# A nanobody interface with thioredoxin domain-containing protein 17

The target was thioredoxin domain-containing protein 17 from Rhabditomorpha.

Target sequence: MREVIVEGYDAIRKELTSLSGQVFVLFTGSKVDGKSWCPDCVAAEPVIDSILHGNEGKSLDATFVTCYVGAREYWKDPACPFRTDKDFKLTCVPTLIEVGKKHKRLLDSQAKNASLVKDFFFEDN

Starting nanobody, numbered sequentially along the chain: QLQLVESGGGLVQAGGSMRLSCAASRNIDDYLVGWHRQAPGKQRELVAKIDGDLINYADSVKGRFTISRDNTKNTVYLQMNSLKVEDTAVYYCAASEGFFGPPYWGQGTQVTVSS

All structures and binding outcomes described here were computed, and none was measured experimentally.

## The CDR3 loop

Trial 1 made E97D in the starting design, the first baseline, where Glu97 only grazed target Asp87. Predicted affinity fell sharply, and the variant could not be placed on the target with confidence. The faint original contact did not explain why removing a methylene group mattered so much.

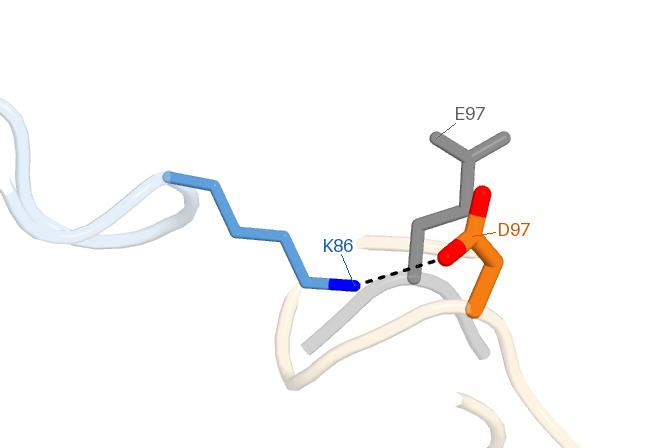
E97D near target Lys86, with the old side chain gray, the new one orange and target residues blue. In every panel, a dashed line is a polar contact in that particular model; the description keeps to bonds found in a majority of the models.

Trial 2 introduced F99H/F100K. Binder Phe99 lay against target Arg13, Leu16 and Thr17, while binder Phe100 reached a largely nonpolar target patch that included Val25, Phe27, Phe88, Ile97 and Val99. Predicted binding was much weaker. No reliable pose emerged, perhaps because polar side chains suited these surfaces poorly, although the mutations were not separated.

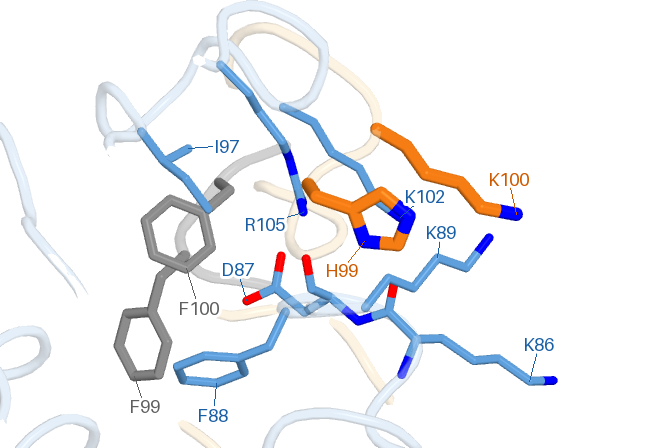
F99H/F100K laid onto the earlier design's pose, near target Asp87, Phe88, Ile97 and Lys102.

In trial 3, G101R replaced a binder glycine that brushed target Asp87, Gly100 and Lys102. Predicted affinity rose, and the variant became the baseline. Arg101 itself only skimmed the target, but binder Pro102 now rested on target Lys102, and binder Phe100 lost its backbone hydrogen bonds to target residues 100–102. Replacing a flexible glycine may have reshaped the loop, though the contacts did not readily explain the gain.

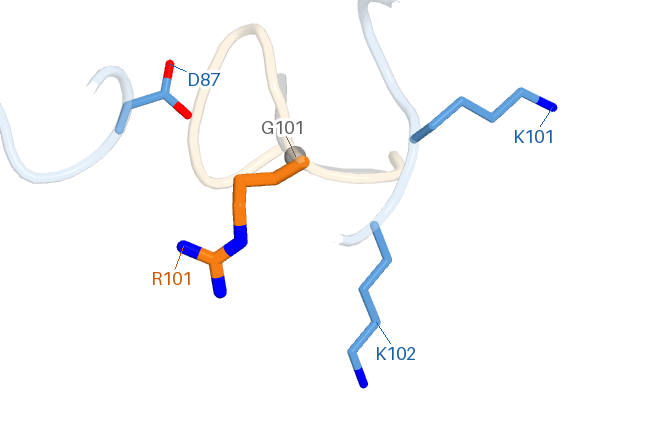
G101R beside target Asp87, Lys101 and Lys102.

## CDR2 and the target's Lys86–Asp87 loop

Trial 4 combined D51Y/E97D. Binder Asp51 formed a salt bridge with target Arg13, whereas binder Glu97 had no steady partner in this baseline. The pair came out behind in the prediction. Tyr51 only grazed target Arg13 and Thr17, as Asp97 did target Asp87. Since E97D had been costly alone, it may have contributed here too.

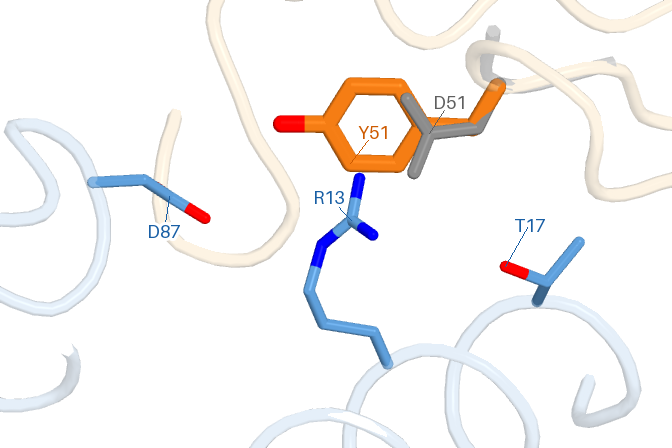
D51Y among target Arg13, Thr17 and Asp87.

Trial 5 combined K49T/D51Y. Binder Lys49 hydrogen-bonded to the target backbone at Leu16 and Leu19 and lay against Thr17, while binder Asp51 paired with target Arg13. Predicted binding was stronger, and both mutations entered the baseline. Thr49 contacted target Thr17 and bonded to its backbone, Tyr51 hydrogen-bonded to target Lys86 and Asp87, and the backbone of binder Glu97 also bonded to that lysine. The pair plausibly helped CDR2 span the target's helix and loop, but neither mutation could be credited alone.

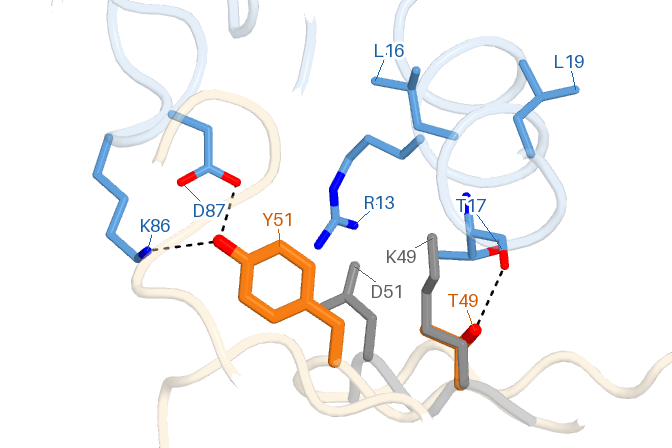
K49T/D51Y with target Arg13, Thr17, Lys86 and Asp87.

In trial 6, D53A/E97N altered binder Asp53, which lightly touched target Arg13, and binder Glu97, whose backbone bonded to target Lys86. The change was predicted to impair binding severely. No dependable pose remained. Removing negative charge near basic target residues was one possible cause.

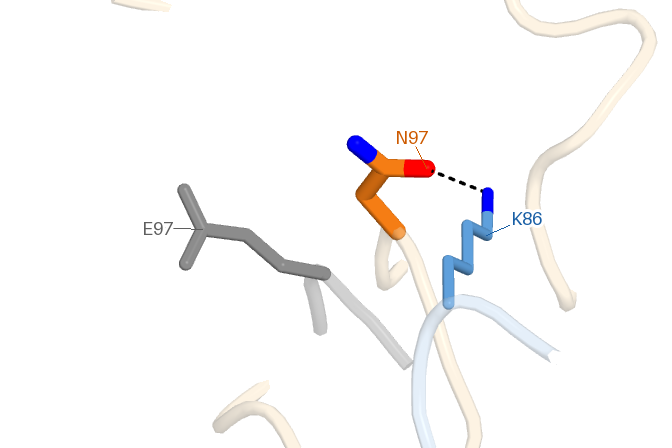
E97N next to target Lys86.

Trial 7 applied E97D alone, now with the binder's Glu97 backbone bonded to target Lys86. Predicted affinity fell steeply. Asp97 formed a salt bridge with that lysine, but binder Tyr51 lost its bond to it, and binder Phe99 lost its backbone bond to target Gly100. Although binder Phe100 gained backbone bonds, the shorter acid seemed to unsettle its neighbors. A new salt bridge was no guarantee of a better interface.

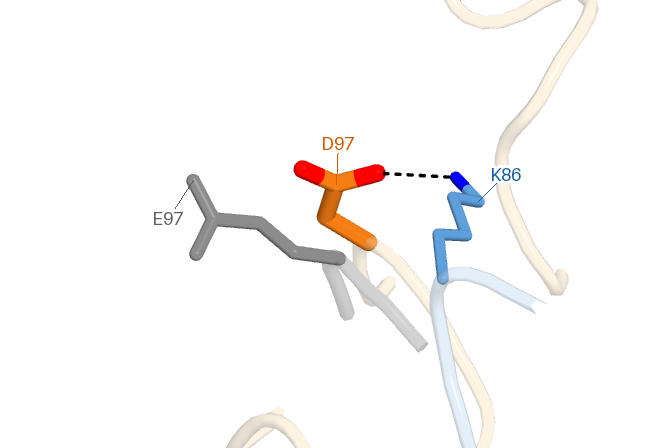
E97D next to target Lys86.

## The target helix and the flanks of CDR3

Trial 8 tested P102Q, where the binder's proline rested on target Lys102. Predicted binding was weaker. Gln102 merely brushed target Gly100, while binder Phe100 gained a backbone bond to target Lys101. The proline ring probably supplied both a packing surface and a useful restraint on the loop.

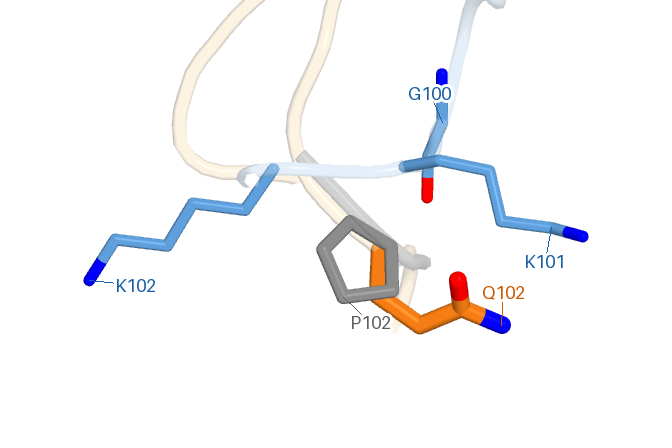
P102Q beside target Gly100, Lys101 and Lys102.

Trial 9 made T49L/F99H. Binder Thr49 bonded to the backbone of target Thr17, and binder Phe99 lay across target Arg13, Leu16, Thr17 and Asp87. The variant came out far behind in the prediction and had no trustworthy pose. The smaller, more polar histidine may have filled the phenylalanine's site poorly, but this trial alone could not divide the loss.

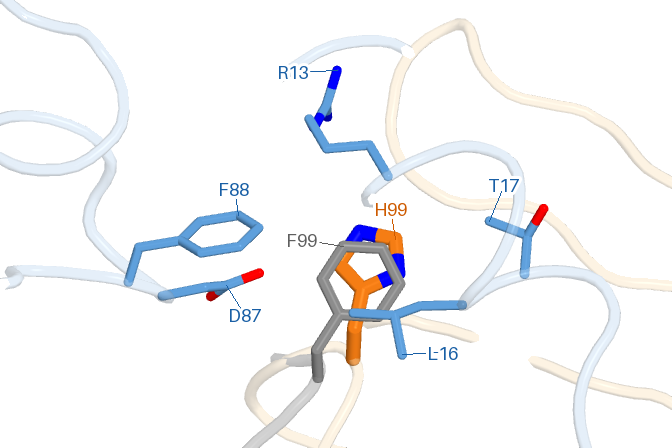
F99H laid onto the earlier design's pose, among target Arg13, Leu16, Thr17 and Asp87.

Trial 10 isolated T49L, replacing the binder threonine that both touched and hydrogen-bonded to target Thr17. Predicted affinity fell. Leu49 kept the contact but lacked a hydroxyl for the bond, and binder Leu46 and Asn56 drew away from target Ser18. A small polar residue apparently fitted better. The milder loss also suggested that F99H had added to the damage in trial 9.

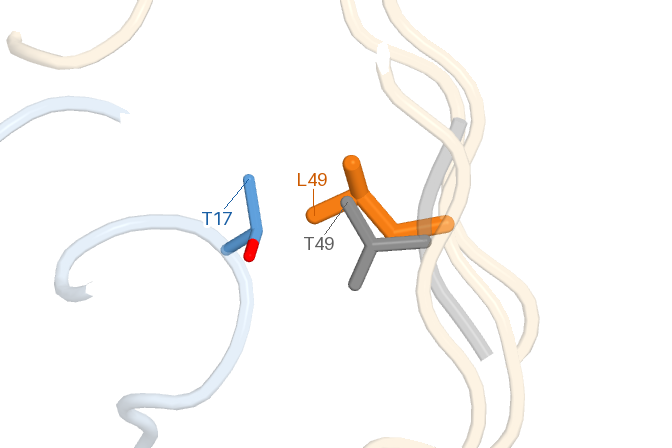
T49L against target Thr17.

In trial 11, L54T changed a binder leucine that leaned on target Arg13 and Thr17. Predicted binding was far weaker. Thr54 reached only the latter, and binder Thr49 and Pro102 also lost packing, despite new contacts elsewhere. Leucine's longer nonpolar side chain was probably needed to cover the hydrocarbon stem of the arginine.

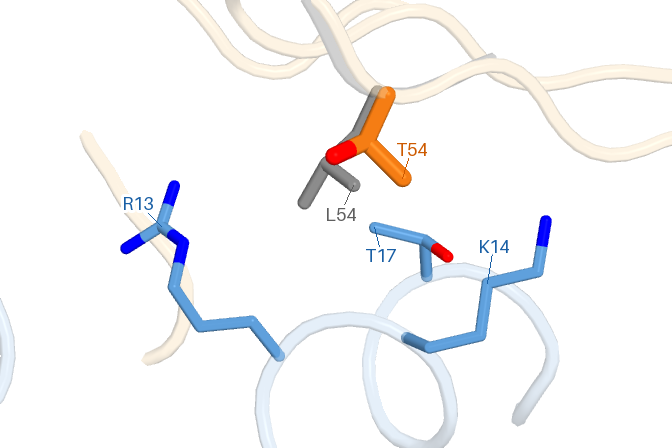
L54T beside target Arg13, Lys14 and Thr17.

Trial 12 introduced N56T/F99T. Binder Asn56 sat against target Thr17 and Ser18, and binder Phe99 bridged the target's helix and Asp87. Predicted affinity dropped heavily, with no convincing arrangement of the complex. Loss of the large aromatic ring was a plausible cause, though not yet separable from the other mutation.

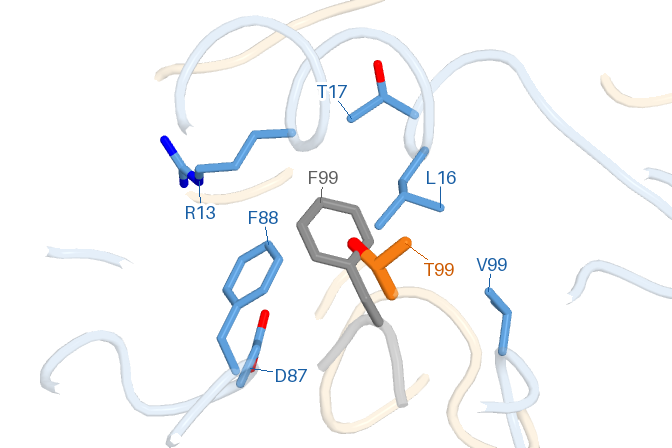
F99T laid onto the earlier design's pose, among target Arg13, Leu16, Asp87 and Phe88.

Trial 13 made L54G/P102D, replacing the binder leucine on target Arg13 and Thr17 and the binder proline on target Lys102. The pair was predicted to impair binding greatly. Gly54 made no lasting contact, Asp102 only skimmed target residues 100–102, and binder Tyr51 lost its hydrogen bonds. Both positions had been sensitive in single mutations, so lost packing at either could have contributed.

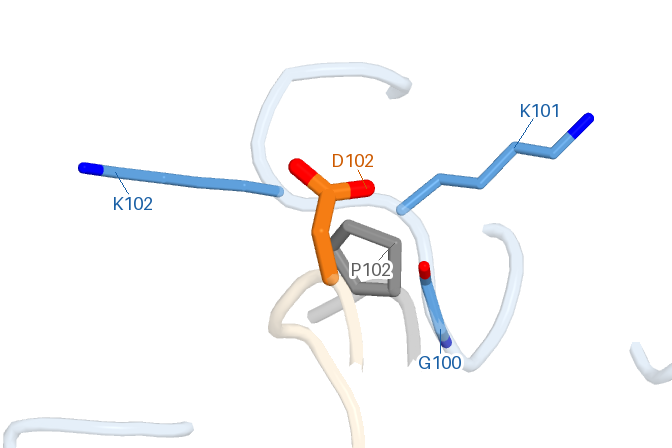
P102D beside target Gly100, Lys101 and Lys102.

Trial 14 isolated N56T, at the binder asparagine lying on target Thr17 and Ser18. Predicted affinity was essentially unchanged, and the baseline kept asparagine. Thr56 stayed against target Thr17 and bonded to its backbone, perhaps offsetting the lost serine contact. This tolerance pointed to F99T as the main liability in trial 12.

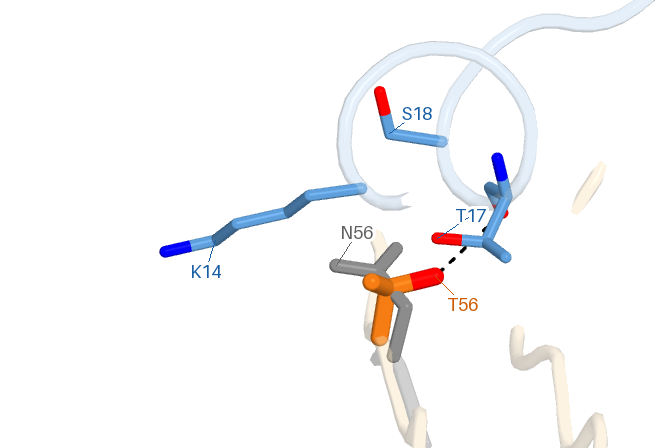
N56T near target Lys14, Thr17 and Ser18.

## The CDR3 tip and its CDR2 neighbors

Trial 15 tested F100M, where the binder's ring contacted target Leu16, Phe27, Asp87, Phe88, Ile97 and Val99. The mutation was predicted to improve binding and joined the baseline. Met100 lay against target Asp87, Ile97 and Lys102, and its backbone paired with that of target Lys101 and Lys102. Binder Phe99 reached target Phe88, binder Asp30 gained a backbone bond to target Lys86, and binder Tyr51 traded its bond to that lysine for packing. Flexible methionine may have preserved nonpolar contact while letting the backbones align.

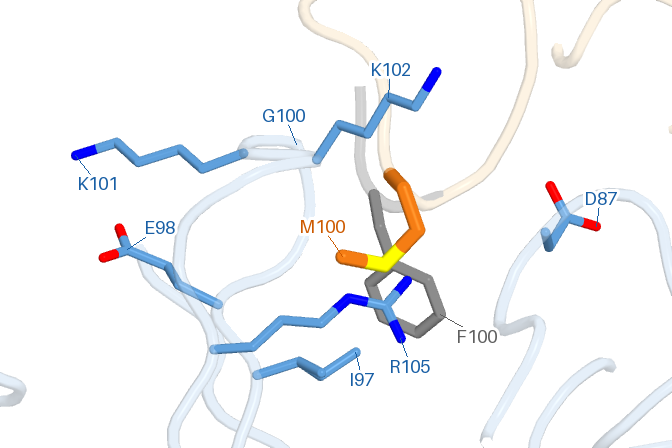
F100M among target Asp87, Ile97, Lys101 and Lys102.

In trial 16, M100V replaced the binder methionine touching target Asp87, Ile97 and Lys102. Predicted affinity fell sharply. Val100 kept the backbone bonds but no longer reached target Ile97, and binder Asp30 and Tyr51 lost contacts with target Lys86. Short, branched valine suggested that backbone pairing was insufficient without side-chain reach.

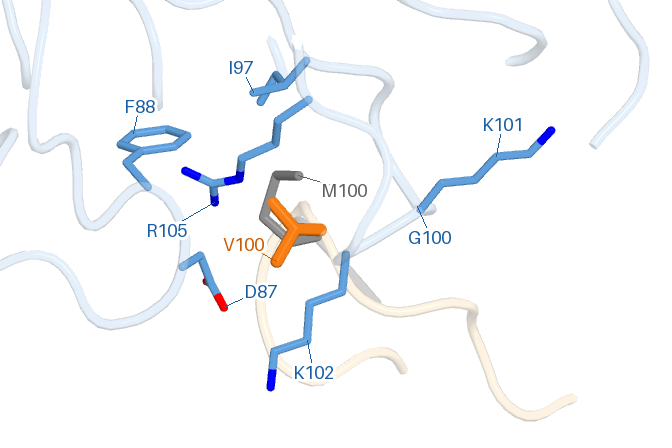
M100V among target Asp87, Phe88, Ile97 and Lys102.

Trial 17 combined M100Y/R101G. Binder Met100 contacted target Asp87, Ile97 and Lys102, and binder Arg101 lay against the same lysine despite their like charges. The variant came out far behind in the prediction and could not be positioned reliably. A bulky ring with a polar tip, a loosened loop, or both may have been responsible.

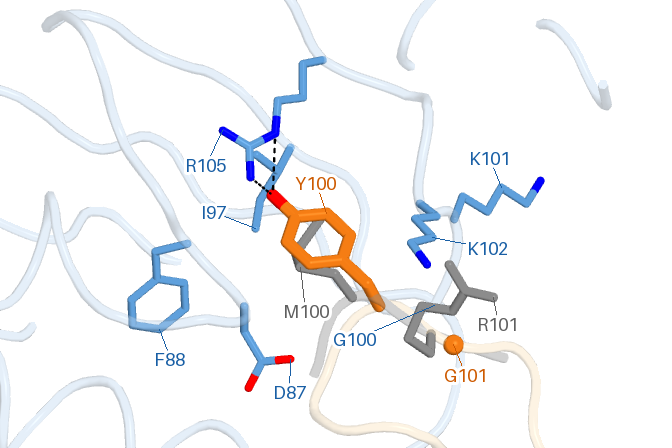
M100Y/R101G near target Asp87, Ile97 and Lys102.

Trial 18 made Y51E, at the binder tyrosine that rested on target Lys86 and Asp87 and hydrogen-bonded to the latter. Predicted binding was much weaker, and no credible pose was found. Glutamate removed the ring and would have put negative charge near target Asp87, either of which could explain the loss.

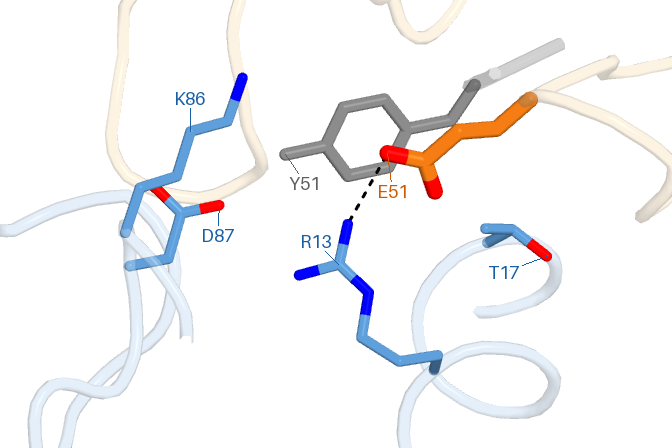
Y51E with target Arg13, Thr17, Lys86 and Asp87.

Trial 19 introduced T49N/M100Q. Binder Thr49 bonded to the backbone of target Thr17, and binder Met100 reached target Asp87, Ile97 and Lys102. Predicted affinity fell steeply, leaving the pose uncertain. Glutamine resembles methionine in length, so its polar tip was a possible cause, but the effect of T49N was not separated.

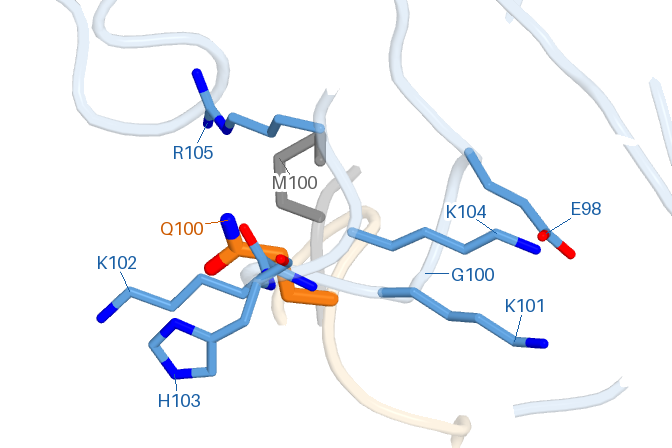
M100Q laid onto the earlier design's pose, near target Glu98, Gly100, Lys101 and Lys102.

## The interface as a whole

The best design came from trial 15 and carried K49T/D51Y/F100M/G101R. Its predicted binding was far stronger than that of the starting nanobody, and its interface was modelled with confidence.

Final sequence: QLQLVESGGGLVQAGGSMRLSCAASRNIDDYLVGWHRQAPGKQRELVATIYGDLINYADSVKGRFTISRDNTKNTVYLQMNSLKVEDTAVYYCAASEGFMRPPYWGQGTQVTVSS

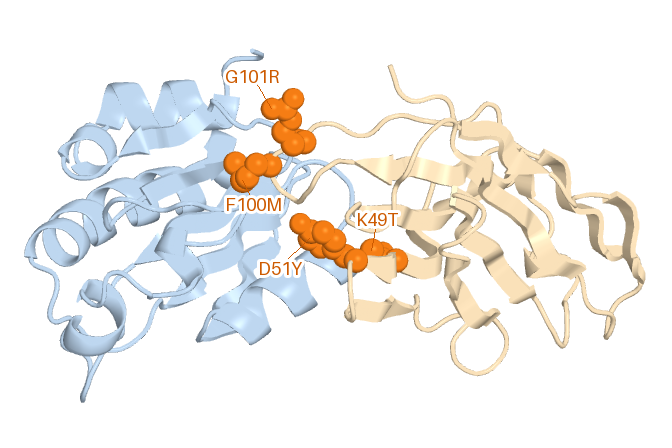
The final complex, with the target pale blue, the binder pale orange and side chains differing from the start as orange spheres.

The predictions favored a nonpolar CDR3 tip: phenylalanine at binder position 99, between the target's helix and Phe88, and long, flexible methionine at 100, reaching target Ile97. Both paired their backbones with the target's Gly100–Lys102 loop. Around this tip, the preferred binder residues were glutamate at 97, arginine over glycine at 101, and proline at 102.

In CDR2, the predictions favored a small hydrogen-bonding threonine at 49, against target Thr17, together with tyrosine at 51, against target Lys86 and Asp87. Leucine at 54 covered target Arg13, while binder position 56 accepted asparagine or threonine.

The binder mutations to avoid, on these predictions, were those shortening positions 54, 97 or 100, or placing leucine at 49, glutamate at 51 or glutamine at 102. Polar replacements at 99 and 100 were also disfavored, although they were tried only alongside other mutations.